# Tuning a helical minibinder against 8-oxo-dGTP diphosphatase

Target, 8-oxo-dGTP diphosphatase from Verrucomicrobiales (possibly one domain of it): MRVVCAVILYQGRVLACQRAVGKPEGGKWEFPGGKVEEGESDQVALAREIEEELAMSVSPGSMVKSVVHGEIELWAYRSCWDGVEMELREHQDAKWIIPTQGDMLDWAPADVAIWKKVRRTCFPTA

Starting minibinder, 63 residues: SRRERILRKLRNLLEFYREEAEILRREIATTDDEEARKYRQSEVESAEYRARRALELIEELER

The site centered on the target's strand segments S59 to S62 and R78 to W81, along with L9 and Y10. Loop residues such as M63 and D82, and a helix carrying K117, completed it. The binder laid its first helix across this surface, meeting nonpolar side chains, exposed backbone and positive charges.

None of these binders was made or tested; all structures and binding effects were predicted. Each step was compared with the parent, meaning the best design up to that point, and every change was made on the binder.

## Step 1: F to Y at position 16, E to K at position 20

In the starting design, F16 rested against target L9, G61, R78, S79 and C80. Binder E20 touched target G61 and S62, hydrogen-bonded to both the backbone and side chain of S62, and formed a salt bridge with R78.

With these two changes, the binder was predicted to bind far less avidly. It had no reliable placement on the target and was dropped. Lysine may have been repelled by target R78, and the tyrosine hydroxyl may have fitted poorly, but the step could not separate the two.

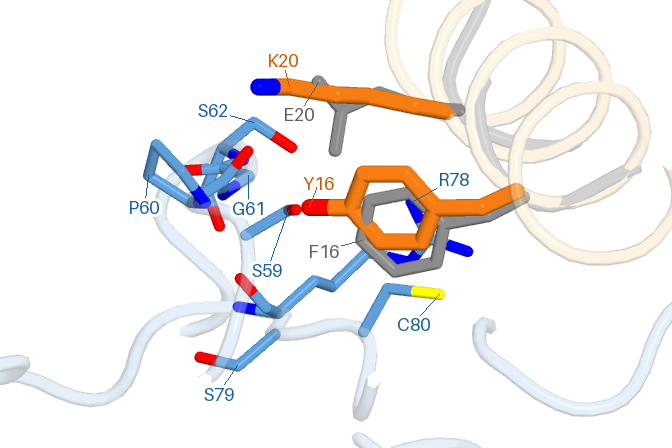
Changes F to Y at 16 and E to K at 20, laid onto the parent's pose, with old side chains gray, new ones orange and target residues, including S62, R78 and C80, blue. These views use one predicted model apiece and draw its polar contacts as dashes; the discussion ignores those that don't recur across predictions.

## Step 2: E to R at position 20

Here E20, the partner of target S62 and R78, was changed alone. Our model estimated that arginine greatly diminished binding.

No trustworthy pose emerged, and the parent stayed. Arginine donates hydrogen bonds where a carboxylate accepts them, and it would also bring a positive charge toward target R78, so both interactions probably suffered.

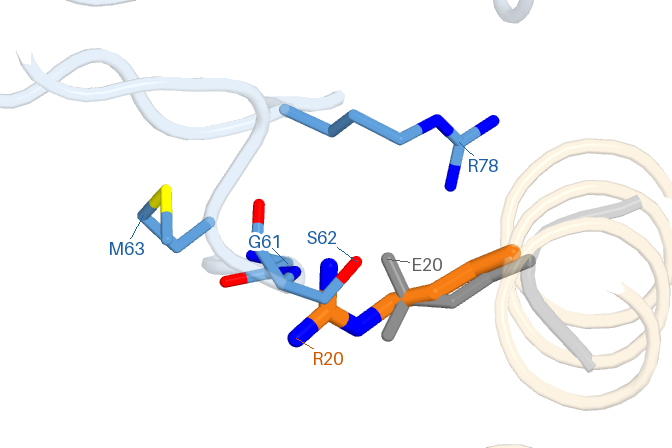
E to R at position 20, laid onto the parent's pose near target G61, S62, M63 and R78.

## Step 3: Y to L at position 17, R to M at position 50

Binder Y17 hydrogen-bonded to the backbone of target P60, which R50, on the binder's second helix, only grazed. As for predicted binding, this pair came out about level with the parent, which was retained.

Neither new residue kept a steady contact. Binder L13, F16 and E20 also lost their packing against target C80, L9 and G61, respectively. That so little followed suggested the hydrogen bond from Y17 was dispensable.

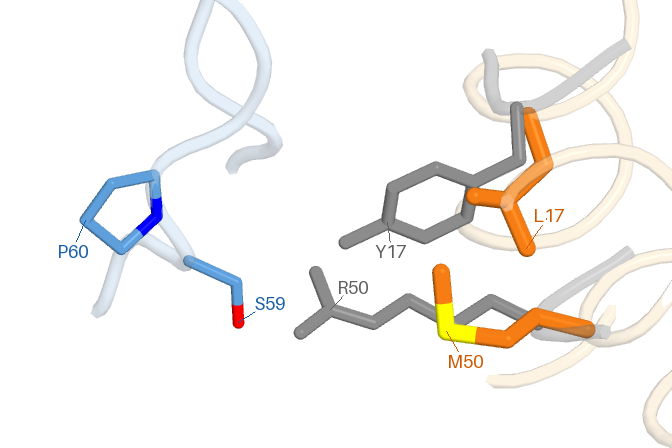
Y to L at position 17 and R to M at position 50, with target S59 and P60.

## Step 4: F to D at position 16, E to K at position 20

These changes replaced the ring lying against target L9 and C80 and the acid paired with target R78. In the predictions, they appeared to compromise binding severely.

The variant could not be placed with confidence and was discarded. Burying aspartate where a phenyl ring sat would cost it favorable contact with water, although the charge reversal at position 20 might have been enough by itself.

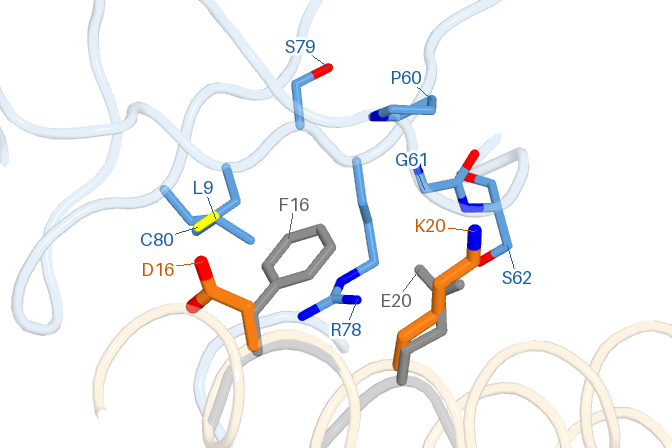
F to D at position 16 and E to K at position 20, laid onto the parent's pose near target L9, S62, R78 and C80.

## Step 5: F to N at position 16

This time only F16 changed, in its seat among target L9, G61 and R78 to C80. The mutant's computed binding was sharply diminished, and the parent stood.

Its pose was too uncertain to assign contacts. Still, the step isolated position 16, and the likely lesson was that a small polar amide could not replace the broad nonpolar face of the ring.

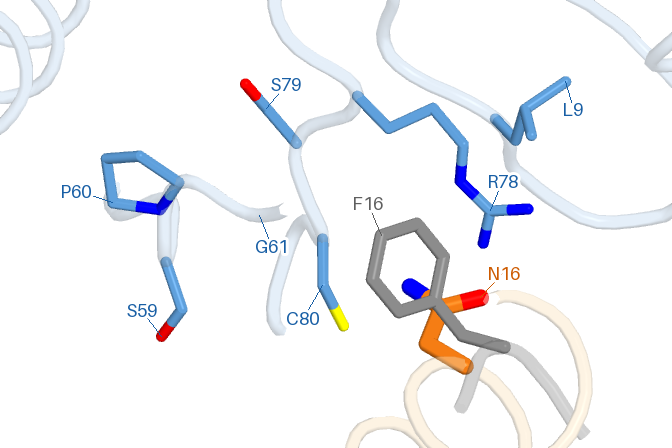
F to N at position 16, with target L9, G61, R78, S79 and C80.

## Step 6: L to V at position 24

Binder L24 only brushed target S62. With valine there, the result was a tighter predicted binder, and it became the new parent.

V24 itself still made only glancing contact, and the gains came elsewhere. The backbone of binder F16 hydrogen-bonded to target R78. On the second helix, R40 bonded to the backbone of target M63 and E43 settled against target S62. The shorter side chain may have let that helix approach more closely.

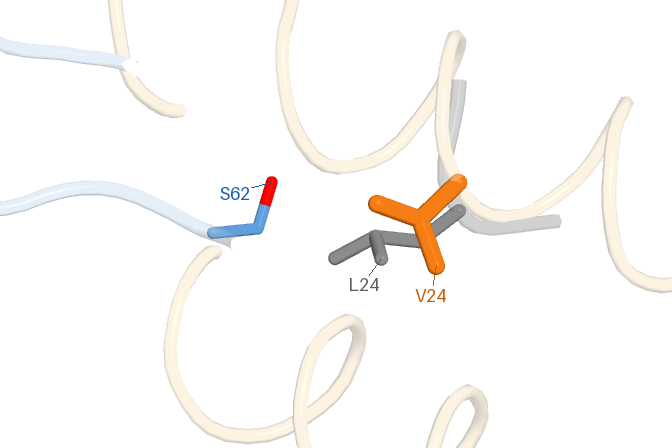
L to V at position 24, beside target S62.

## Step 7: Y to R at position 17, E to K at position 43

Binder Y17 bonded to the backbone of target P60, while E43 lay against target S62 and bonded to the backbone of M63. With both replaced, the binder was expected to bind much less avidly.

No dependable pose was found, and the pair was rejected. Extra positive charge may have been unwelcome at a site containing target R78 and K117, or the contacts of E43 may have been missed. Neither change could be blamed alone.

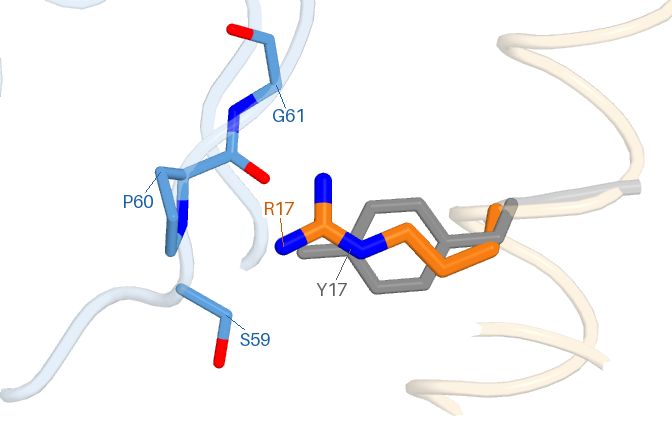
Y to R at position 17, laid onto the parent's pose near target S59, P60 and G61.

## Step 8: N to A at position 12

In this parent, N12 hydrogen-bonded to the backbone of target W81. Our model estimated that alanine weakened binding, so asparagine stayed.

A12 just grazed target C80. A methyl group cannot form a hydrogen bond, and losing that link was the simplest explanation.

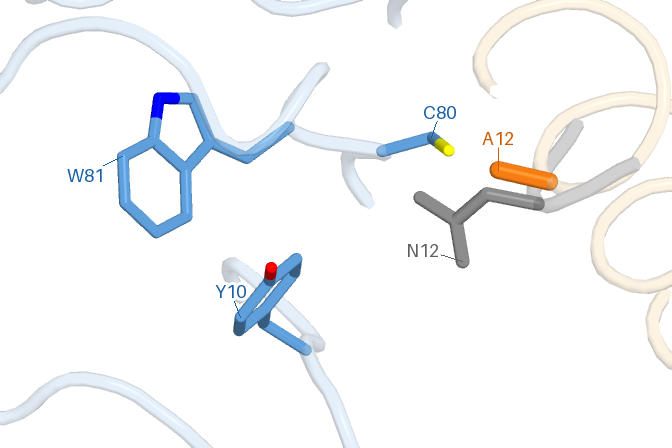
N to A at position 12, with target Y10, C80 and W81.

## Step 9: Y to F at position 17

This change removed the hydroxyl of Y17, the residue bonded to the backbone of target P60. On this binder, it was predicted to tighten binding, and it was carried forward with V24.

F17 touched target P60 and G61 only lightly, and binder F16 lost its packing against G61, so the contacts did not explain the gain. Possibly the hydroxyl had cost more to strip of water than its hydrogen bond repaid.

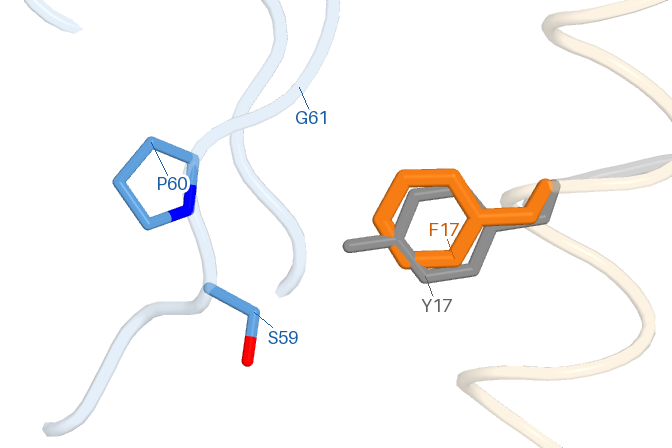
Y to F at position 17, with target S59, P60 and G61.

## Step 10: V to Q at position 24

Binder V24 had only marginal contact with target S62. In the predictions, glutamine appeared to compromise binding badly, and valine was kept.

Q24 hydrogen-bonded to target S62. Binder F16 gained packing on target G61, binder I23 on target C122, and binder E19 formed a salt bridge with target R78. However, binder R40 and E43 lost their bonds to the backbone of target M63, and E43 came off S62. As with leucine, a longer side chain seemed to hold the second helix away, at a cost the added contacts did not cover.

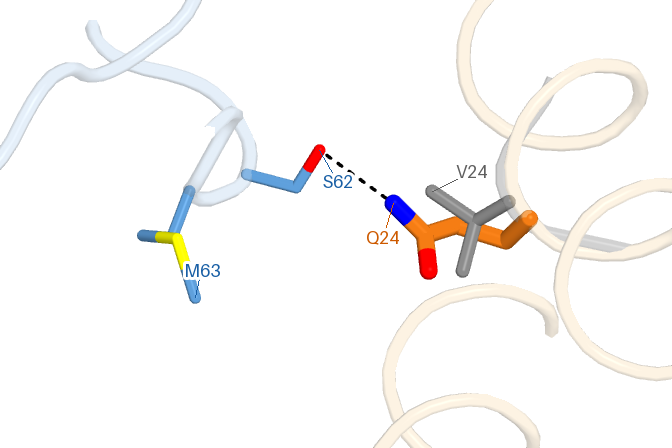
V to Q at position 24, with target S62 and M63.

## Step 11: E to W at position 20

Binder E20 now packed against target G61, S62 and R78, with its hydrogen bonds and salt bridge intact. For the tryptophan mutant, modelled binding was greatly diminished.

It yielded no credible pose and was set aside. The indole lacked the negative charge and was probably too bulky for the space between target S62 and R78.

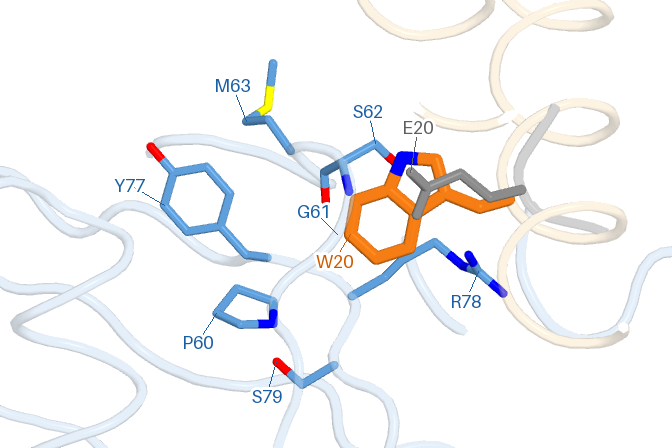
E to W at position 20, laid onto the parent's pose near target G61, S62, Y77 and R78.

## Step 12: L to E at position 13, E to D at position 20

Binder L13 leaned on target C80, and E20 linked target S62 and R78. Evaluated together, the two changes gave a tighter predicted binder than the parent, and both were adopted.

E13 only skimmed target S59 and C80. D20 gave up packing against target G61 and R78 but kept the salt bridge and the hydrogen bonds to S62. A shorter acid may have lost less flexibility on binding, but neither change was tried alone, so the credit remained unassigned.

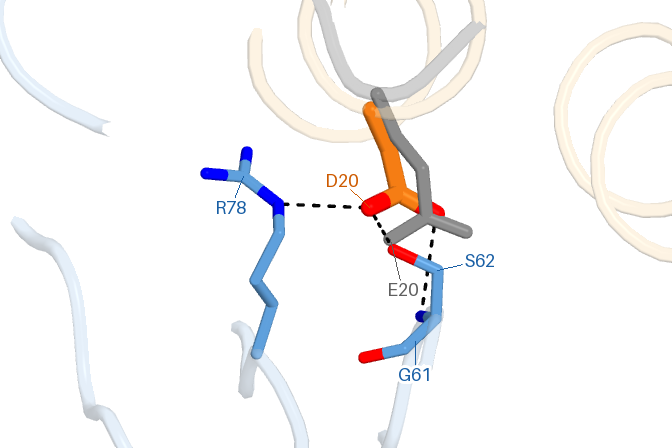
E to D at position 20, with target G61, S62 and R78.

## Step 13: S to M at position 46, E to R at position 48

Neither S46 nor E48, both on the binder's second helix, touched the target consistently. With these changes, the binder was predicted to bind about as before, and the parent stayed.

The new side chains made no steady contact either, which probably explained the indifference. Binder R40 came near the like charge of target K117 without an evident net penalty.

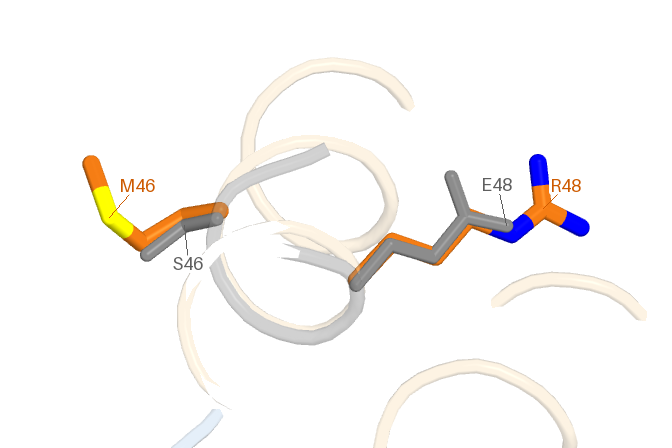
S to M at position 46 and E to R at position 48, with no target residue close enough to draw.

## Step 14: D to S at position 20

Binder D20 held the backbone and side chain of target S62 and paired with R78. Our model estimated that serine reduced binding by a large margin, so it was not kept.

S20 hydrogen-bonded to target R78, but the salt bridge and the S62 contacts were gone. A short, neutral hydroxyl apparently could not serve both partners.

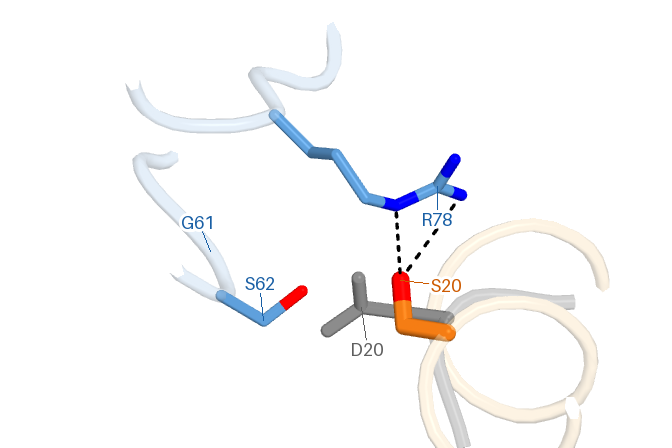
D to S at position 20, with target G61, S62 and R78.

## Step 15: E to W at position 13, F to Y at position 16

Binder E13 lightly touched target S59 and C80, while F16 sat against target L9 and R78 to C80. For this pair, the prediction was far looser binding, and the parent was retained.

W13 remained peripheral. Y16 hydrogen-bonded to the backbone of target R78 and S79 but no longer packed against L9. Binder N12 regained its bond to target W81, and binder F17 gained packing on target C80. Burying a hydroxyl and losing L9 may have outweighed these additions, though the tryptophan could also have contributed.

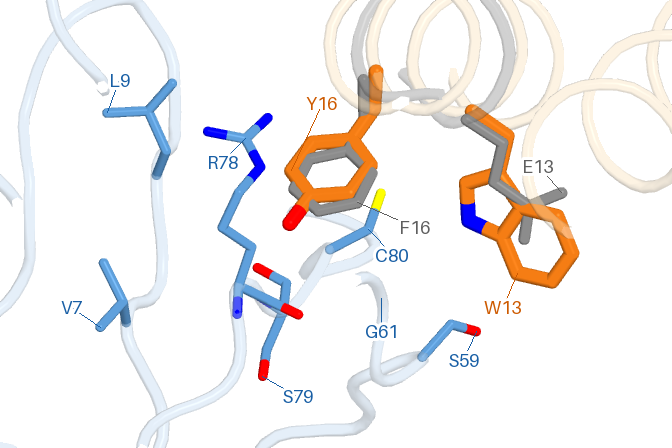
F to Y at position 16 and E to W at position 13, with target L9, S59, R78, S79 and C80.

## Step 16: Y to F at position 39

Binder Y39, on the second helix, had no persistent target contact. In the predictions, removing its hydroxyl appeared neutral, and the change was not adopted.

F39 had no steady contact either. The same swap had helped at position 17, but here it presumably lay too far from the target to matter.

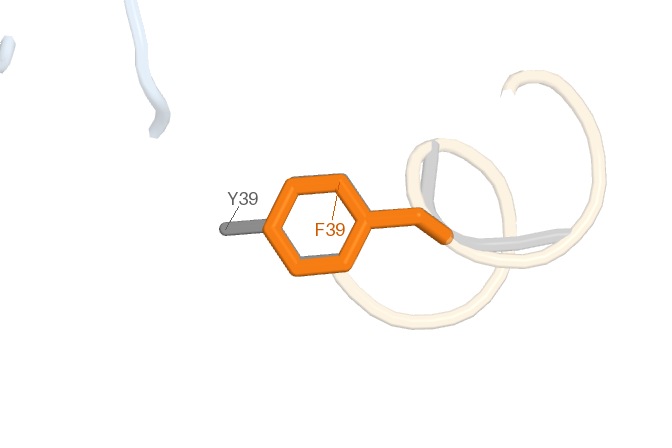
Y to F at position 39, with no target residue near enough to draw.

## Step 17: D to N at position 20

This change put an amide of similar shape in place of the acid linking target S62 and R78. The result was a far looser predicted binder than the parent, and aspartate stayed.

N20 kept the hydrogen bonds to the backbone and side chain of target S62, but lost its packing there and the salt bridge to R78. This was the clearest sign that the charge itself mattered.

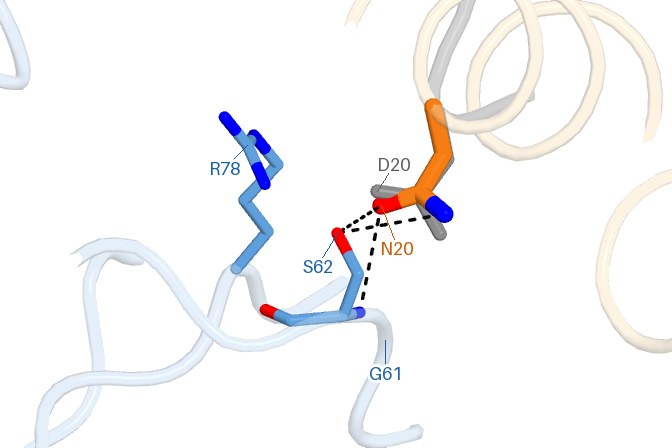
D to N at position 20, with target G61, S62 and R78.

## The final design and what the target favored

The best design was the one from step 12: SRRERILRKLRNELEFFREDAEIVRREIATTDDEEARKYRQSEVESAEYRARRALELIEELER

It carried L to E at position 13, Y to F at position 17, E to D at position 20 and L to V at position 24. It was predicted to bind far better than the starting design, with a confidently modelled interface.

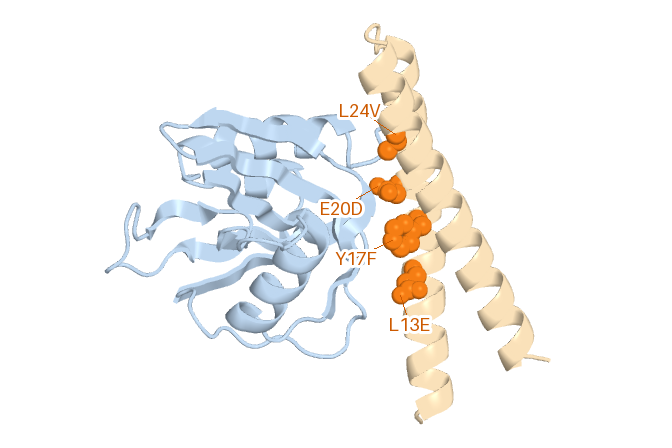
The final complex, with the target pale blue, the binder pale orange and side chains that differ from the start as orange spheres.

The predictions favored two anchors on the binder's first helix. One was phenylalanine at position 16, lying against target L9 and R78 to C80. The other was an acid at position 20, aspartate in the best design, hydrogen-bonded to target S62 and paired with R78.

Around them, the predictions favored phenylalanine at position 17, which ended up against target S59, and a compact valine at position 24, which seemed to let binder R40 and E43 reach the backbone of target M63. Asparagine did better than alanine at position 12, although its contact came and went. Binder E27 paired with target K117 but was never varied, while the changes tried at positions 39, 46 and 48 made little difference.

The things to avoid, by these predictions, were neutral or positive residues at position 20, polar replacements at position 16, longer side chains at position 24, and positive charges placed together at positions 17 and 43. Extra hydrogen bonds did not help when they came with a loss of the anchor's packing or the second helix's contacts.